Q: An arginine on the target, an acetyltransferase, meets both chains of the starting antibody Fv. What surrounds it?

Target sequence: MIKWLRRKILGIPHNDFHPTAWIHGDPVIGKGVYIGGYSIVNAKGVEVRIGDHCDIASFVSINSADSHKRCIGLSKDIDRKPIVLEKNVFVGSHVVIKGGAHIGEHSVVASGCVVDGVRIPPYSLIFGNPMQVREGYYKEKVRGQ

Starting Fv: VH: QVQLQQSGAELVKPGASVKLSCKASGYITDFSIYYWVKQRPGQGLEWIGEILTFDDVTNFNEKFKSKATLTVDKSSSTAYMQLSSLTSEDSAVYYCTRWNNLPYWGQGTLVTVSA VL: DIQMTQSPASLSVSVGETVTITCRASENVYRNLAWYQQKQGKSPQLLVYAASYLGDGVPSRFSGSGSGTQYSLKINSLQSEDFGSYYCQHLHKTTITFGGGTKLEIK

A model of the two together, with the target as the first chain:
Amino acid sequence: MIKWLRRKILGIPHNDFHPTAWIHGDPVIGKGVYIGGYSIVNAKGVEVRIGDHCDIASFVSINSADSHKRCIGLSKDIDRKPIVLEKNVFVGSHVVIKGGAHIGEHSVVASGCVVDGVRIPPYSLIFGNPMQVREGYYKEKVRGQ
Amino acid sequence: QVQLQQSGAELVKPGASVKLSCKASGYITDFSIYYWVKQRPGQGLEWIGEILTFDDVTNFNEKFKSKATLTVDKSSSTAYMQLSSLTSEDSAVYYCTRWNNLPYWGQGTLVTVSA
Amino acid sequence: DIQMTQSPASLSVSVGETVTITCRASENVYRNLAWYQQKQGKSPQLLVYAASYLGDGVPSRFSGSGSGTQYSLKINSLQSEDFGSYYCQHLHKTTITFGGGTKLEIK
């Protein structure tokens, strides 16, 4: 009851995650997923998929939309590109995930990273802005998942 | 801005071990990759291996996998490299590097292995 | 492991000339490539990261370019302080490899 009232006062749609997490649209979210406070998942008008056992920390933006061209008059449309996080992806606090990103399983996105809209192989370490990727970083360290 | 201070020069005998240190100061975050580089006199740069402070995962150049051991003391912001079973081929300057967005290099530590 | 082949091994050039150093990776490194300058007796200093971004305080006469397996460092209007050794480095996978180096001598 108290959680429901807090969401109502803040205008946050109902969801099963942290009381301040905002889910827009209908993303496909796997089992065992954690989404922390003040994080947003924007799946309006395009598929956003979050695989099983992903951990999404606080203040994360998973945003399929880019409206800058419409805003400044270069286009009449909003660009919307799908986002996929495969299973067991960790996303640190203050990460921005751009539309078009496909993050392979068992990867780590370090806090503060801006993730480009490209395909990233499994077991990667992803960090920084501009984004840097160390492919296979965790491959031989992961125990039979 | 980060500054790296490496330990002083070492003169050691063949077969011994040495432990080099690399202390970071300035604005320090909990995410960094410390990696170590070997340079023999008149030679190029050779990557030894690295340790990620976030989860203590290590990766090595296969050549150095049995030679070097990497650790980090997070409370003191100090990375360590131990070199074992020293030979004359291990005589070199060893650099530490700390990488989060951009790399910061220490001043280097000269290790001389002499009978 | 990804091997880096750097050329030339050495150059002797005059102040004011333009120099290009190349680095070839044995496989695609997806612009995860850095360039360093090392002066005699000093630590390496970052010049370029992510193939084309200049490090802090690096003069605009330096530029990096390339993609895939081929990368270049260009020095326009060479200055006397630019002598030293230059290295490329990939940061693409679990291991890191430096190029063999280029010794730049100024007459």

A: That is R134, which forms a salt bridge with HC E50 and rests against LC I96. The site also includes the nonpolar L125 and F127 and a helix carrying Y137, Y138 and K141. HC and LC mark the binder's heavy and light chains, unprefixed residues are the target's, and numbering is sequential along each chain. All structures and binding outcomes here are computed predictions, not laboratory measurements.

Q: Round 1 combines HC L52V, HC T58I and LC T94I. HC L52 lies against L125 and Y137, and the backbone of HC T58 hydrogen-bonds to K141. LC T94 touches G136 and Y137 while its backbone bonds to R134. What happens?

A: The modelled interaction gets much weaker, with no reliable placement of the Fv. Shortening the leucine may loosen its packing, but the three effects cannot be separated.

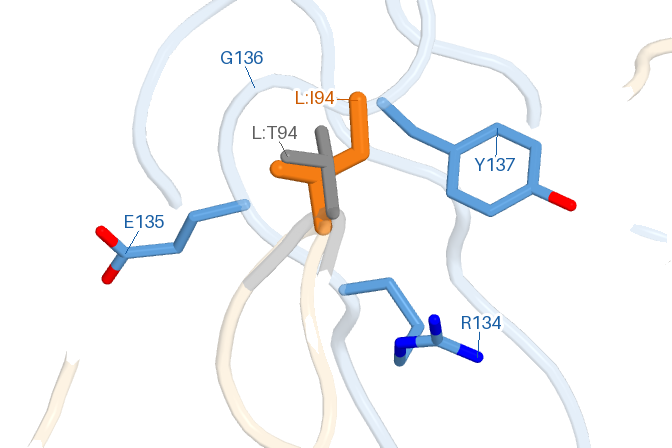
LC T94I is shown near R134 and Y137, with the old side chain gray, the new one orange and target residues blue. In every panel, a dashed line is a polar contact in that particular model; the text goes by what most predictions agree on, which may be fewer bonds.

Q: Round 2 tries HC I33P, HC N59H and HC N101L. The isoleucine contacts F127, HC N59 grazes Y137 and K141, and HC N101 bonds through its backbone to Q132.

A: These are expected to reduce affinity greatly, and no convincing complex emerges. Proline could distort the first HC loop, though either companion may contribute.

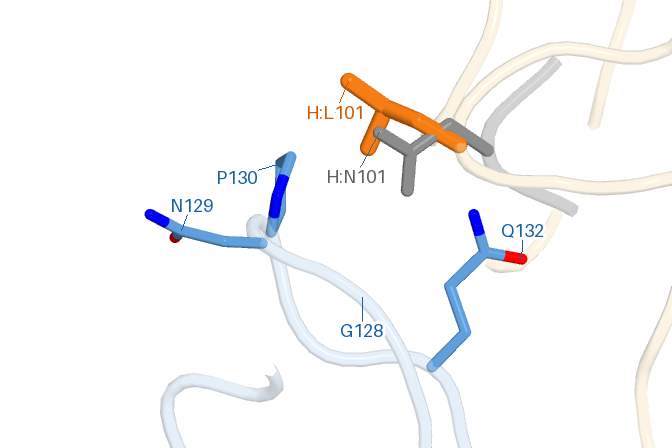
HC N101L is shown beside N129, P130 and Q132.

Q: Round 3 makes HC N59Q alone, at the asparagine that only skims Y137 and K141.

A: The modelled interaction gets stronger, and this becomes the baseline. Glutamine lies against Y137 and hydrogen-bonds to its backbone. The extra methylene probably brings the amide within reach.

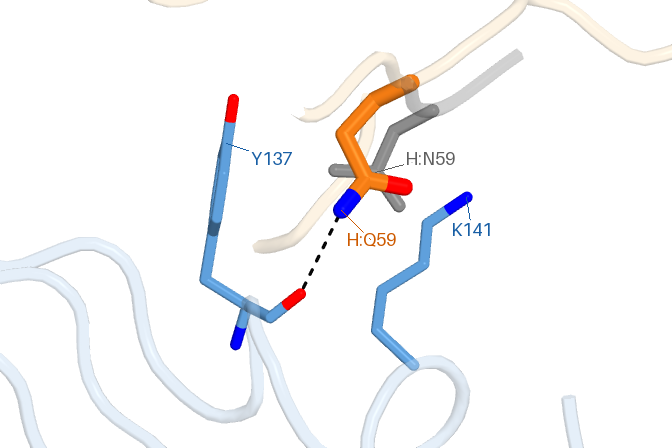
HC N59Q appears with Y137 and K141.

Q: Round 4 pairs HC L52Y with HC Q59F, replacing the leucine on L125 and Y137 and the glutamine bonded to Y137.

A: A large reduction in affinity is expected, and the binding geometry becomes uncertain. Phenylalanine cannot make glutamine's hydrogen bond, and two added rings may crowd Y137.

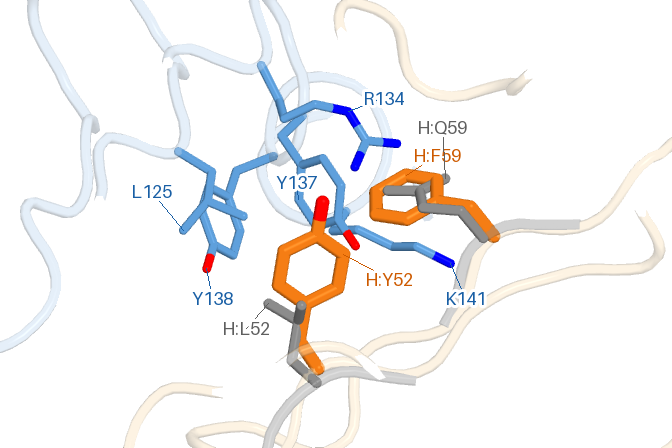
HC L52Y and HC Q59F are laid onto the earlier design's pose near L125, Y137 and K141.

Q: What about HC V57Y with HC N101L in round 5? The valine touches Y138 and K141. In this baseline, the asparagine bonds to the backbone of N129 as well as to Q132.

A: The modelled interaction gets far weaker. Tyrosine adds contact with Y137 and a bond to the K141 backbone, but leucine loses both of the asparagine's bonds. HC T58 also releases K141, and LC Y49 and LC Y53 leave P130, suggesting that the Fv shifts.

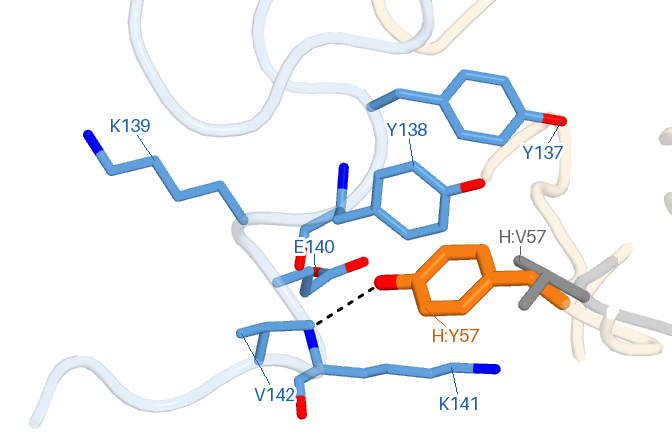
HC V57Y is shown alongside Y137, Y138 and K141.

Q: Round 6 brings HC L52Y, LC Y49L and LC H92N. HC L52 sits on L125 and Y137, and framework residue LC Y49 on P130. LC H92 touches E135, and their backbones share a hydrogen bond.

A: This set is expected to reduce affinity sharply, leaving no dependable pose. Both designs with HC L52Y behave this way, so the ring may be too large, although neither isolates it.

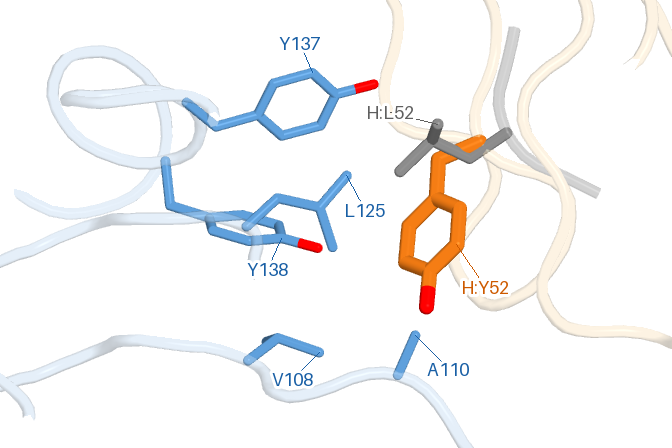
HC L52Y appears among A110, L125 and Y137.

Q: Round 7 is HC V57F by itself, at the valine against Y138 and K141.

A: The modelled interaction gets weaker. Phenylalanine keeps both neighbors and adds Y137, so the contacts do not explain the loss. A compact side chain may fit more comfortably beside this helix, which would also agree with round 5.

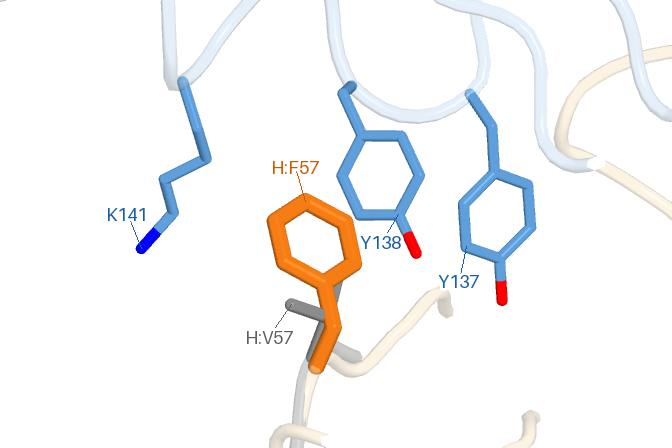
HC V57F is shown with Y137, Y138 and K141.

Q: Round 8 combines LC Y53N and LC L91F. The tyrosine rests on P130, and the leucine's backbone bonds to R134.

A: The pair is expected to enhance affinity, and both join the baseline. LC N53 has no persistent contact, while LC F91 keeps the backbone bond and settles against R134, as does HC W99. Aromatic rings suit arginine's flat guanidinium group, which may explain the gain, but neither substitution is tested alone.

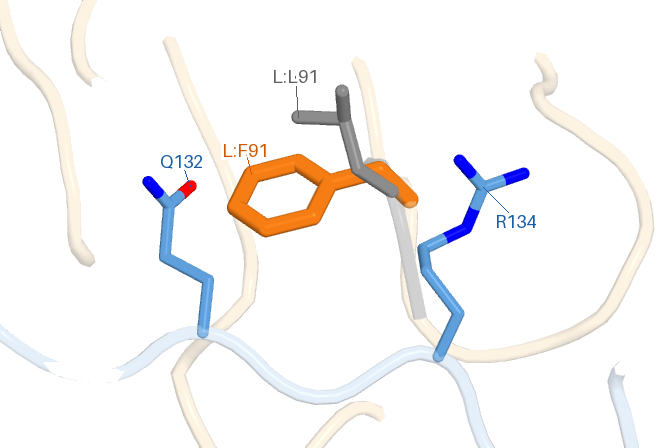
LC L91F appears beside Q132 and R134.

Q: In round 9, LC T94W replaces a threonine that touches Y137 and bonds to R134 through its backbone. How does it fare?

A: It is expected to reduce affinity. Tryptophan keeps those contacts and adds G136 and a backbone bond with E135, while HC F54 gains F90. However, LC F91 loses its hold on R134, and HC N101 its bond to N129. Accommodating the bulky ring seems to cost more than it returns.

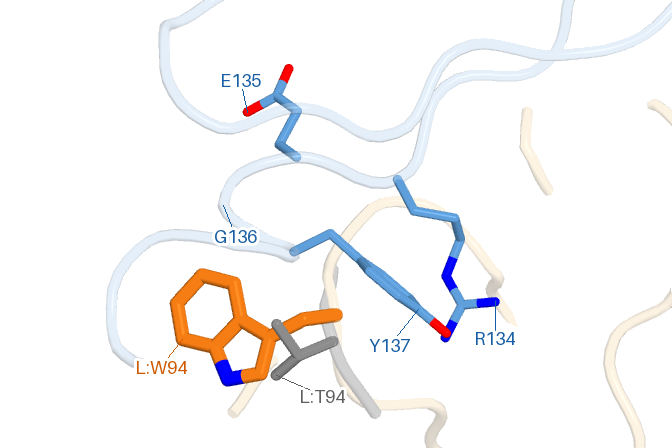
LC T94W is shown along R134, E135, G136 and Y137.

Q: Round 10 makes LC Y30N, LC Y49M and LC H92L. LC Y30 brushes E135, LC Y49 now has no consistent partner, and LC H92 has its packing and backbone bond with E135.

A: The modelled interaction gets stronger, so all three are carried forward. Leucine preserves both E135 contacts, methionine just reaches Q132, and LC N30 makes no lasting contact. Such small differences leave the gain unexplained.

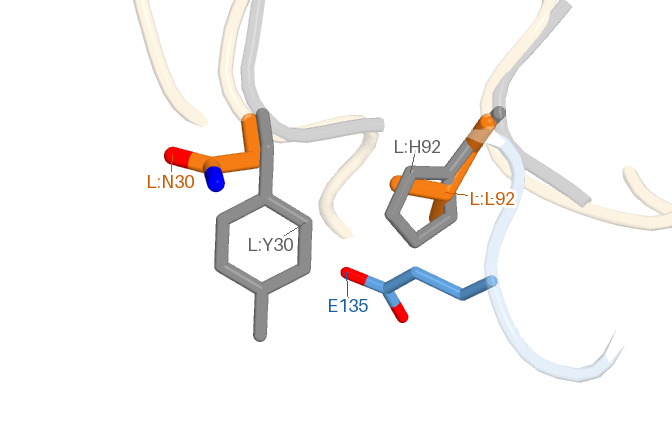
LC H92L and LC Y30N appear with E135.

Q: Round 11 tries LC F91Q, where the phenylalanine's backbone bonds to R134.

A: Reduced affinity is expected. Glutamine only skims Q132, V133 and R134, the backbone bond disappears, and HC W99 comes off R134. A hydrophobic side chain here probably helps organize the arginine's surroundings.

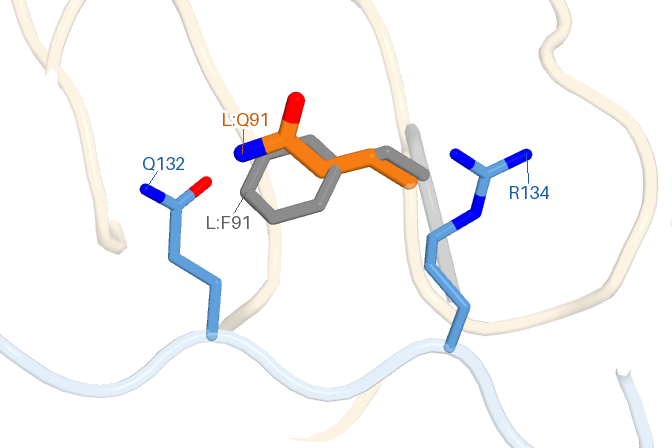
LC F91Q is shown near Q132 and R134.

Q: Round 12 pairs HC E50D with LC I96V. Besides its salt bridge to R134, the glutamate touches and hydrogen-bonds to Y137. The isoleucine lies against R134.

A: The modelled interaction gets much weaker. Aspartate keeps the salt bridge and hydrogen bond but loses the packing with Y137, which HC V57 now touches. Valine hardly reaches R134, and HC W99 loses it. Each substitution removes one carbon, suggesting that a close fit matters even when charge is preserved.

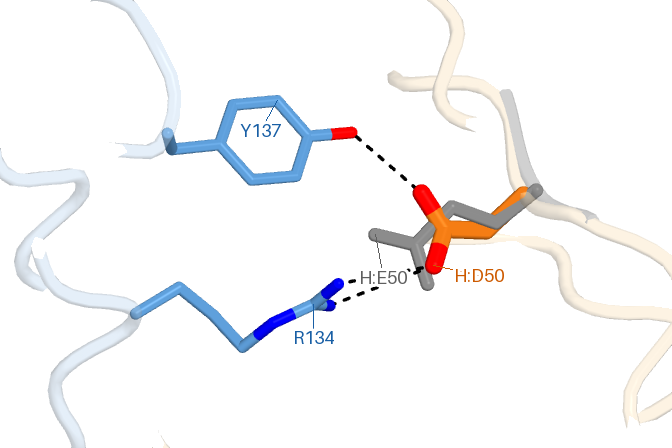
HC E50D appears with R134 and Y137.

Q: And HC D55N with LC K93R in round 13? The aspartate hydrogen-bonds to Y138, and the lysine's backbone to R134.

A: Together they are expected to reduce affinity. Arginine retains the backbone bond, but asparagine loses the bond to Y138. A carboxylate is generally the better acceptor for a tyrosine hydroxyl, a plausible cause that this pairing cannot confirm.

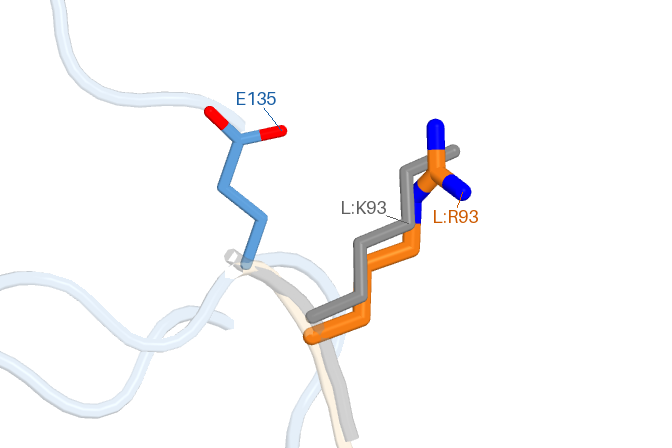
LC K93R is shown beside E135.

Q: Round 14 combines HC Q59N, LC L92Y and LC T94V. The glutamine bonds to Y137, the leucine pairs backbones with E135, and the threonine contacts R134 and Y137.

A: Here the modelled interaction gets far weaker. HC N59 bonds to Y137 and K141 but lacks glutamine's packing and its bond to the target backbone. LC Y92 trades the backbone pairing for another bond to E135, valine keeps threonine's contacts, and LC K93 gains E135. Undoing round 3 probably contributes.

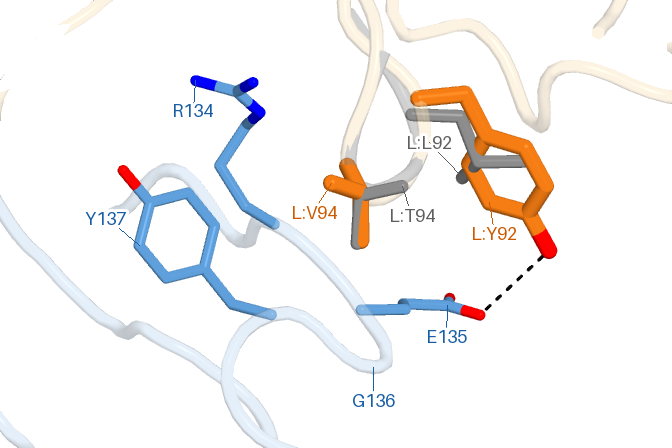
LC T94V and LC L92Y appear near R134, E135 and Y137.

Q: Round 15 makes HC F54K, LC L92N and LC K93E. The phenylalanine covers F90 and V108, while the LC residues make backbone bonds to E135 and R134, respectively.

A: Affinity is expected to be greatly reduced. Both backbone bonds survive, but HC K54 finds no stable partner, and HC F31 moves from L125 and F127 to V108. New contacts from HC V57 to Y137 and LC N30 to E135 do not compensate. Lysine likely suits the nonpolar patch poorly, and glutamate may be unwelcome near E135.

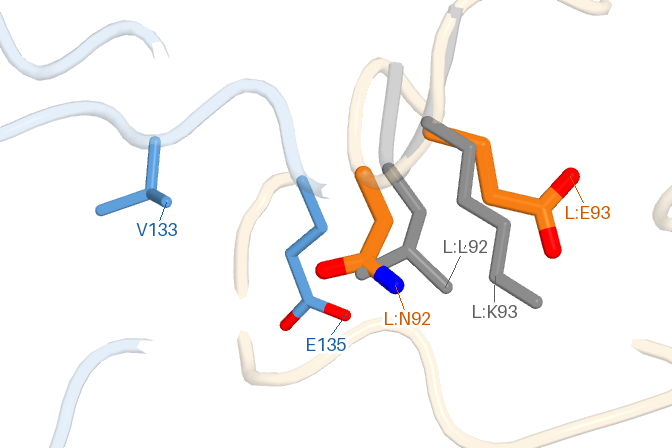
LC L92N and LC K93E are shown with V133 and E135.

Q: Round 16 pairs HC L52G, at the leucine on L125 and Y137, with HC N101L, at the asparagine bonded to N129 and Q132.

A: The modelled interaction gets much weaker, and no trustworthy arrangement appears. Glycine presumably leaves a cavity, and leucine cannot offer a side-chain hydrogen bond.

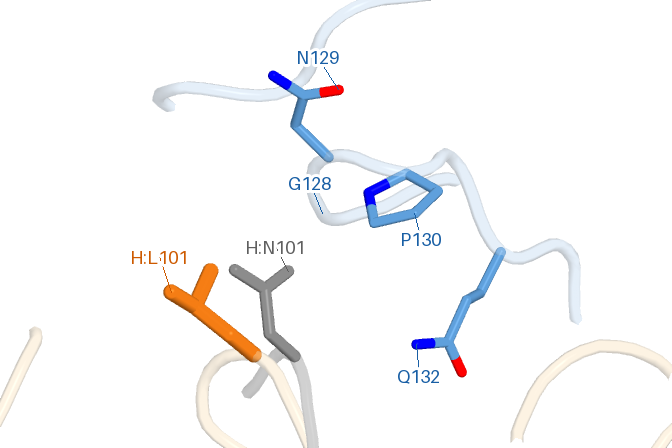
HC N101L appears near G128, N129 and Q132.

Q: Which design comes out best overall?

A: The baseline from round 10, which carries HC N59Q plus LC Y30N, LC Y49M, LC Y53N, LC L91F and LC H92L. Its predicted interface is confident, and its modelled interaction is far stronger than the starting design's.

Final Fv: VH: QVQLQQSGAELVKPGASVKLSCKASGYITDFSIYYWVKQRPGQGLEWIGEILTFDDVTQFNEKFKSKATLTVDKSSSTAYMQLSSLTSEDSAVYYCTRWNNLPYWGQGTLVTVSA VL: DIQMTQSPASLSVSVGETVTITCRASENVNRNLAWYQQKQGKSPQLLVMAASNLGDGVPSRFSGSGSGTQYSLKINSLQSEDFGSYYCQHFLKTTITFGGGTKLEIK

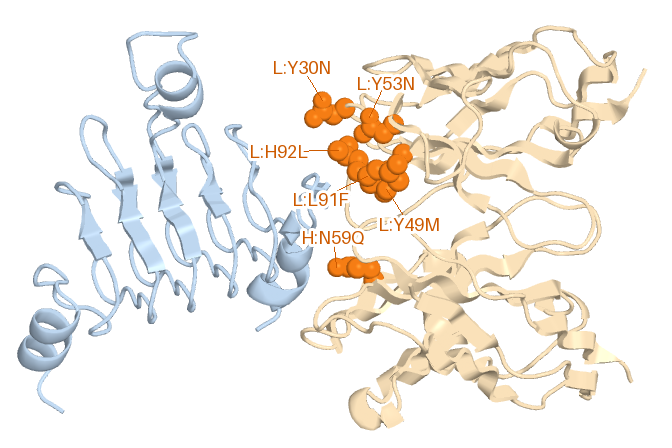
The whole final complex shows the target in pale blue and the binder in pale orange, with side chains that differ from the start as orange spheres.

Q: What does this target want from a binder?

A: The predictions favor a snug enclosure for R134: glutamate at HC 50, tryptophan at HC 99, isoleucine at LC 96 and phenylalanine at LC 91, with backbone bonds from LC 91 through LC 94 to R134 and E135. Along the helix, they favor glutamine at HC 59 for Y137, aspartate at HC 55 for Y138 and a compact valine at HC 57. Hydrophobic HC F31, HC I33, HC L52 and HC F54 cover the nonpolar patch, while polar HC N101 meets N129 and Q132.

Single substitutions support HC Q59 and argue against a ring at HC 57, tryptophan at LC 94 and glutamine at LC 91. Combined substitutions warn, less specifically, against resizing HC L52, placing leucine at HC 101, putting a charge on the nonpolar patch or shortening the side chains around R134. Throughout, the predictions favor preserving this fit over simply adding contacts.